The site on the bacterial N-acyltransferase YncA posed a mixed chemical problem: a helix bearing small and hydrophobic side chains lay between an arginine-rich loop and a strand carrying both acidic and basic groups. A binder had to cover the nonpolar surface while accommodating charges of both signs.

Target sequence: MDVRDMTAADLEAVRSIYNYSVEKTTAVWTEATRSDAEQRAWFAEKQAGGWPALVAVETDGDAVLGFATLGAFRSQPGFCRTAEHSIHVSPAARRRGVGRELLEALLVRASAMPLWAVVGVISADNVASLALHESFGFQEVGRFPGVGVKWDRRLDAVFVQKTLA

Starting 80-residue minibinder: MSLEQRIEALERRIEGSLEYIKKDDSPEAKELYDELSEAFAKEYKIGKAGEGDEEKEREYLKILQALSLRARNFIVDNLI

This is the structural model for those sequences.
Amino acid sequence: MDVRDMTAADLEAVRSIYNYSVEKTTAVWTEATRSDAEQRAWFAEKQAGGWPALVAVETDGDAVLGFATLGAFRSQPGFCRTAEHSIHVSPAARRRGVGRELLEALLVRASAMPLWAVVGVISADNVASLALHESFGFQEVGRFPGVGVKWDRRLDAVFVQKTLA
Amino acid sequence: MSLEQRIEALERRIEGSLEYIKKDDSPEAKELYDELSEAFAKEYKIGKAGEGDEEKEREYLKILQALSLRARNFIVDNLI
């Protein structure tokens, strides 16, 4: 597989992966799927902000296996040295190291930006994501019990952080 | 975090990792689950018997770190 910059041609596949996360997992704390128009707006915002948006693709084709992005951690200007990231892997592409390749490539991009830290906000029940981030040197820096809701369940947020500079 | 809070965090992490590994049907996952769950149960009893003794708590923490790392590496290398 290869990791590269996302293009407009990838957006429908990326939307499908994101909407699977919305509908079937606690990776995204909303029940509202993203429409085609919302997907295009999201991508335009990433491009306008200069934020990396990466896809993992089949070596011999353009089938999207997963995607990863950086974005602002918080809107207040003092957070400008901290990025929040997200990673989503297609359910059809599990157990192929897609998440590992995406996180590795994303951290290479983050290291080239004026950032001091990268933060992930991970549902406590997402053992796979927690294990992956720990293997890349992220450390749990906080846990907010019961701060989220999805499907009338209370969700715990685990904050993981990697210091870059 | 206090020593006690660090221990509790690792106990939760190990428990979550073991439940995740348990869901996999491979012989390798089953063997690791049996080994690590037995080790964790044994060390948990020892660790709880040593509560209030800082030296014993620090030794327990080191053991939990090692167990957690083994579970984490298996998940990352084989399951995701």

All structures and binding outcomes described here were predicted computationally, and none was measured. Replacements always refer to the binder, and each variant was made from the running best.

## Variant 1

D24E lengthened a loop residue that formed a salt bridge with target Arg95, while E57M changed a helix 3 residue with no steady target contact. Predicted affinity increased, and both replacements were carried forward. Glu24 kept the bridge and Met57 stayed off the interface. The longer acid may have reached Arg95 more comfortably, but neither replacement was tested alone.

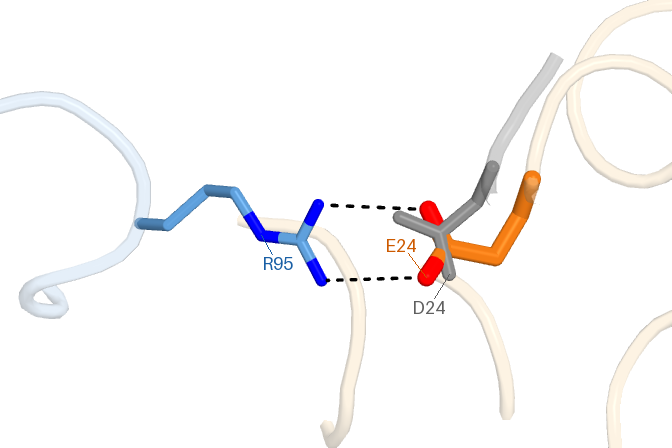
D24E beside target Arg95, with the old side chain in gray, the new in orange and the target in blue. Dashes in these pictures mark polar contacts in a single prediction; the text follows the consensus of the predictions, so the two can differ.

## Variant 2

E24D restored the original partner of target Arg95. R72E reversed the charge of a helix 3 arginine that lay against target Ala131, Glu134 and Ser135 and hydrogen-bonded to the Glu134 backbone. The modelled interaction became much weaker, and the binder could not be placed reliably. Since Asp24 had served in the starting design, repulsion between Glu72 and target Glu134 was the likelier main cause.

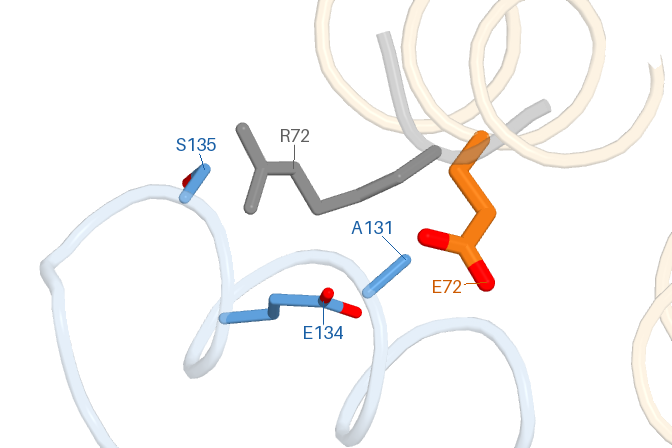
R72E beside target Ala131, Glu134 and Ser135.

## Variant 3

R12A shortened a helix 1 arginine that paired with target Glu140 and rested against the like-charged Arg143; E24M removed the acid facing target Arg95. A large predicted loss followed, with no dependable binding geometry. Giving up salt bridges at both ends of the site may have left the binder poorly anchored.

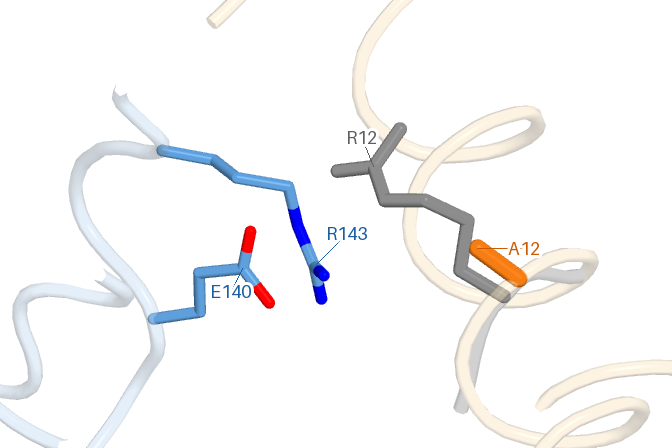
R12A with target Glu140 and Arg143.

## Variant 4

V76T added a hydroxyl where valine touched target Ala131 and Ser135. I80G stripped the side chain from the terminal residue, which contacted target Ala128 and Leu132 and shared a backbone hydrogen bond with Gly97. Predicted affinity fell sharply and the binder's placement became uncertain, probably because the pair reduced nonpolar coverage of the target helix.

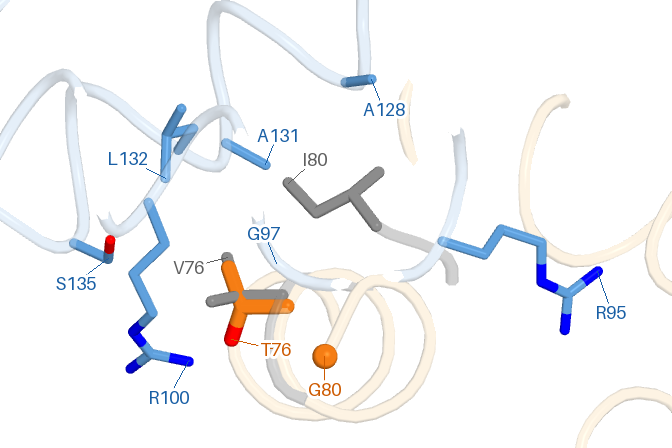
I80G and V76T overlaid on the earlier pose, with target Gly97, Ala128, Ala131, Leu132 and Ser135.

## Variant 5

R72K and V76S changed two neighbours of target Ala131 and Ser135, the arginine also bonding to the backbone of target Glu134. The result was a large predicted loss, without a well-defined complex. Lysine preserved charge but not arginine's hydrogen-bonding geometry, and serine offered less nonpolar surface than valine; either could have mattered.

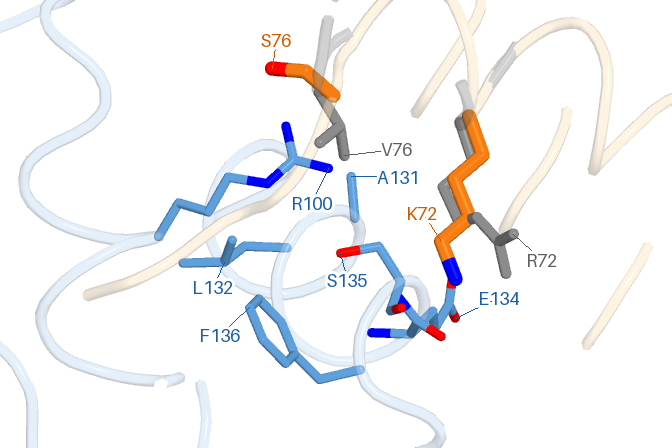
R72K and V76S overlaid on the earlier pose, near target Ala131, Glu134 and Ser135.

## Variant 6

R72K was next paired with V76L, enlarging the hydrophobic side chain over target Ala131 and Ser135. The modelled interaction weakened greatly, and no reliable arrangement emerged. Leucine may have fitted poorly in valine's place, although the shared Lys72 could explain both this result and the previous one.

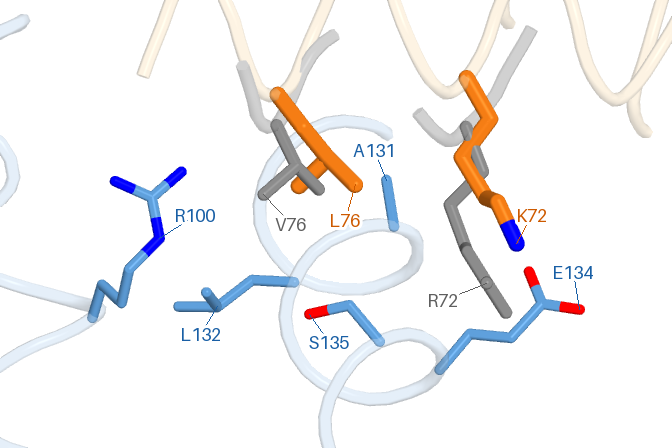
V76L and R72K near target Arg100, Ala131, Leu132, Glu134 and Ser135.

## Variant 7

R12L and R72M exchanged two arginines for nonpolar residues, the first beside target Glu140 and Arg143, the second over target Ala131, Glu134 and Ser135. Predicted affinity decreased steeply. Leu12 still touched Arg143 and Met72 kept all its helix neighbours, but the Glu140 salt bridge and the hydrogen bond to the Glu134 backbone were gone. Binder Arg13 also came near the like charge of Arg143. Retaining bulk without its polar interactions appeared to be a poor trade.

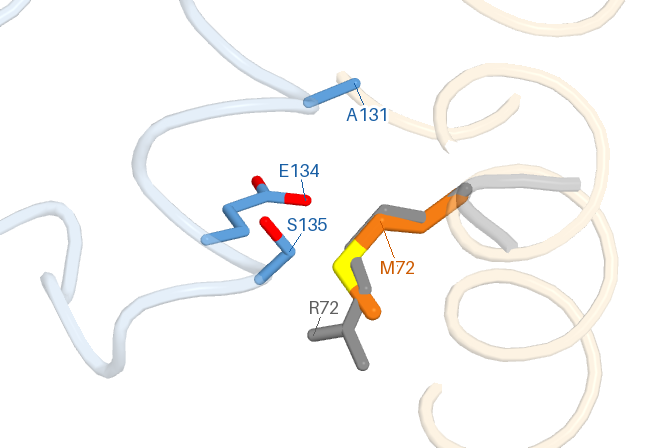
R72M against target Ala131, Glu134 and Ser135.

## Variant 8

R12L and D77A removed the salt-bridge partners of target Glu140 and Arg100, respectively. The modelled interaction got weaker. Leu12 lay against target Arg143, whereas Ala77 made no lasting contact, so the lost charge pairs were a plausible cause. The milder decline than in variant 7 suggested that, alongside Leu12, D77A cost less than R72M.

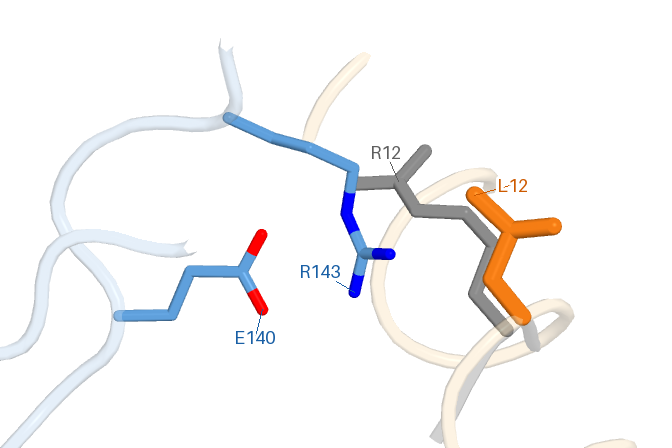
R12L beside target Glu140 and Arg143.

## Variant 9

R12E reversed the charge facing target Glu140, and R13L replaced an arginine that bridged target Glu134 and Glu140 and touched Leu130. This pair brought a large predicted loss and left the binding mode unresolved. Helix 1 now presented an acid instead of two bases to these glutamates, probably turning attraction into repulsion.

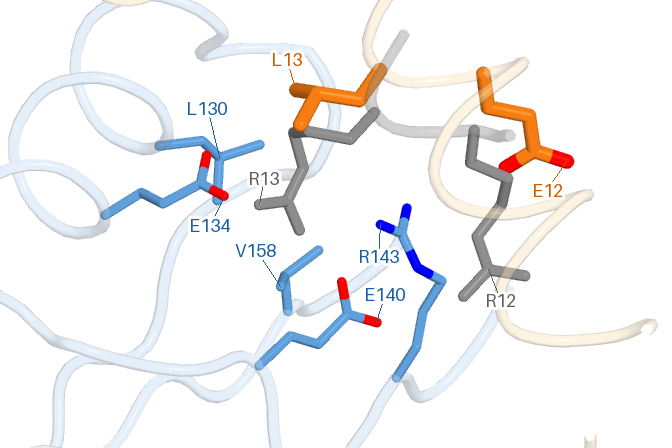
R13L and R12E with target Leu130, Glu134, Glu140 and Arg143.

## Variant 10

A49P placed proline in a loop without steady target contact. R72A cut back the arginine that spanned target Ala131, Glu134 and Ser135 and bonded to the Glu134 backbone. Predicted affinity increased greatly, and this variant became the running best.

Ala72 still touched Ala131 and Glu134. Binder Ser68 and the backbone of binder Leu69 gained hydrogen bonds to Glu134, with Leu69 also settling against it. Meanwhile, binder Arg13 lost its bridge to target Glu140 and its packing against Glu134, and binder Tyr20 left target Ala128. Unlike glutamate, lysine or methionine, alanine may have been small enough to let helix 3 sit closer. Proline could also have stiffened the loop, and the two effects were not separated.

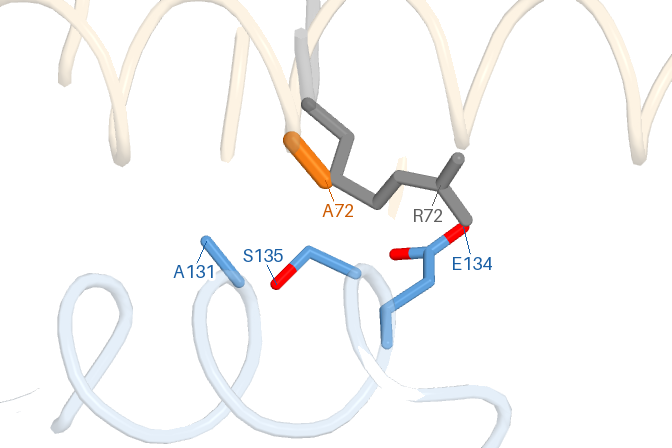
R72A beside target Ala131, Glu134 and Ser135.

## Variant 11

R13E reversed a charge paired with target Glu134 beside Leu130, and Y20H altered the ring resting on target Val127. The modelled interaction became far weaker, with no trustworthy placement. Repulsion from Glu134 was a likely contributor, and the smaller, more polar histidine may have covered Val127 less well.

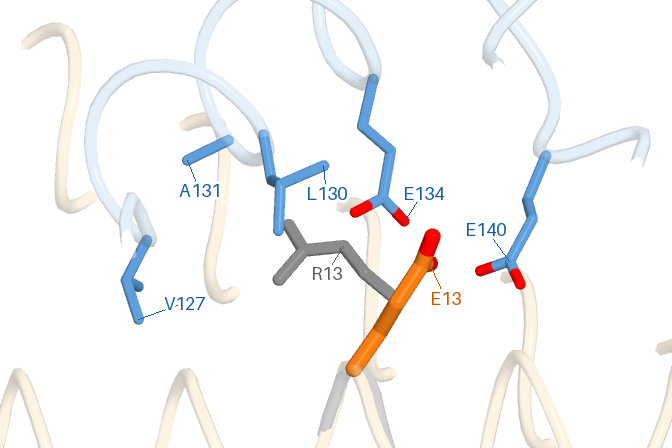
R13E overlaid on the earlier pose, near target Leu130, Glu134 and Glu140.

## Variant 12

L32A in helix 2 and I63G in helix 3 trimmed hydrophobic residues that lacked persistent target contacts. Predicted affinity was essentially unchanged, and the running best was retained. Neither new residue engaged the target, which probably explained the tolerance, although glycine generally destabilizes helices.

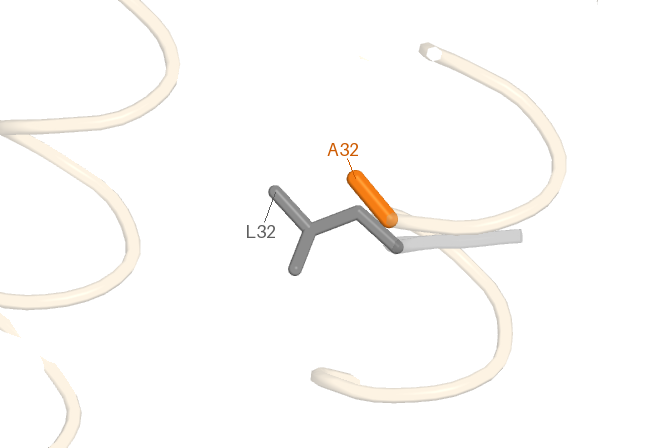
L32A, with no target residue near enough to be drawn.

## Variant 13

S68E replaced the serine hydrogen-bonded to target Glu134, and N78A shortened a residue that grazed target Arg95. The predicted loss was large. The binder shifted: Glu68 touched Glu134 without the hydrogen bond, binder Leu69 lost both its bond and its packing there, and Ala78 had no steady partner. A longer, acidic side chain beside Glu134 probably disrupted this close fit.

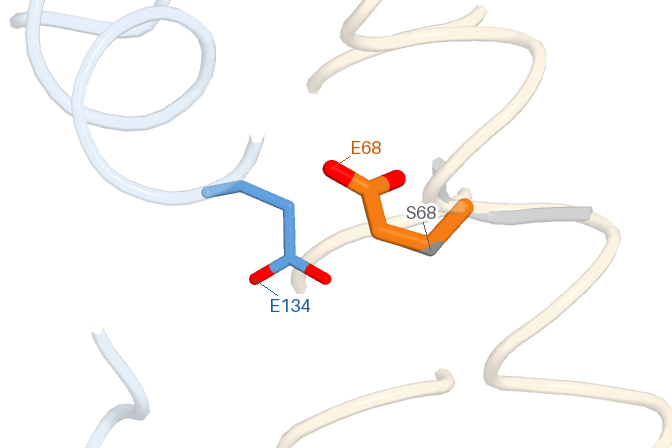
S68E next to target Glu134.

## Variant 14

M1I changed the residue lying on target Glu140 and Val141, and Q65R changed one at the fringe of target Glu134. The modelled interaction stayed about as strong, and neither replacement was kept. Ile1 retained only Val141, while Arg65 brushed target Gln139, suggesting that these peripheral contacts mattered little.

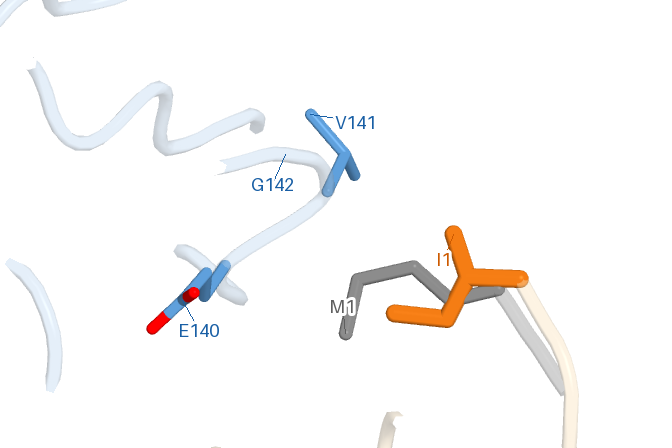
M1I beside target Glu140, Val141 and Gly142.

## Variant 15

R12Y replaced the arginine at target Glu140 and Arg143, and Y20L replaced the ring on target Val127. Predicted affinity decreased. Leu20 still covered Val127, but Tyr12 found no stable contact. Binder Arg13 regained a bridge to Glu140 while approaching Arg143; binder Val76 lost target Ala131, and the backbone of binder Leu79 lost its hydrogen bond to target Arg95. Arg13 apparently could not make up for these losses.

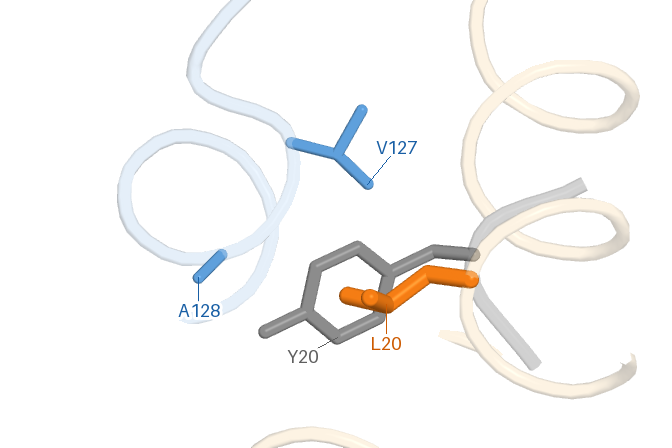
Y20L with target Val127 and Ala128.

## Variant 16

R12I removed the charge paired with target Glu140, while L79K added one at a residue whose backbone bonded to target Arg95. A much weaker modelled interaction resulted. Ile12 only skimmed target Arg143, and Lys79 lay along target Arg95, Arg96 and Gly97 without the hydrogen bond. Binder Ile80 traded packing against target Ala128 for Arg95. Both the missing salt bridge and a positive charge beside the basic loop may have contributed.

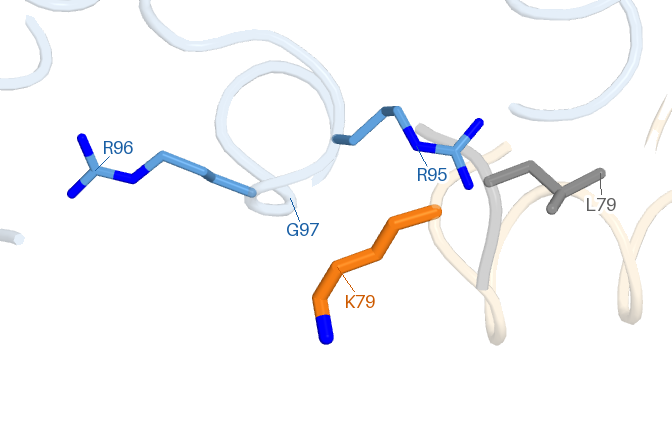
L79K beside target Arg95, Arg96 and Gly97.

## The resulting design

The overall best was variant 10, which carried D24E, A49P, E57M and R72A and showed a large predicted gain over the start.

Its sequence: MSLEQRIEALERRIEGSLEYIKKEDSPEAKELYDELSEAFAKEYKIGKPGEGDEEKMREYLKILQALSLRAANFIVDNLI

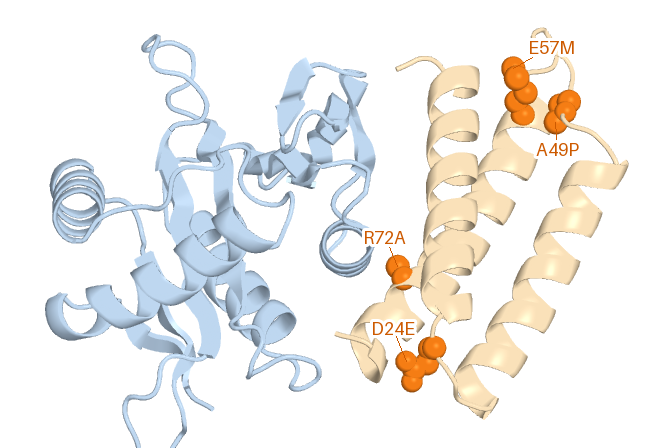
The final complex, with the target in pale blue, the binder in pale orange and side chains differing from the start as orange spheres.

The predictions favored a compact, nonpolar face against the target helix. Binder Ala72, Ile75 and Val76 surrounded target Ala131, while binder Tyr20 and Ile80 covered target Val127 and Ala128. A small residue at binder position 72 went together with hydrogen bonds from Ser68 and the Leu69 backbone to target Glu134.

Around this centre they favored complementary charges: binder Arg12 and Arg13 opposite target Glu140 and Glu134, and binder Glu24 and Asp77 opposite target Arg95 and Arg100. The backbone of binder residues 79 and 80 also held Arg95.

Predicted losses accompanied acids at binder positions 12, 13, 68 or 72, every replacement of Arg12, lysine or methionine at 72, lysine at 79, glycine at 80, and polar or larger residues at 76. Because all replacements came in pairs, these preferences remained inferences from the overall pattern.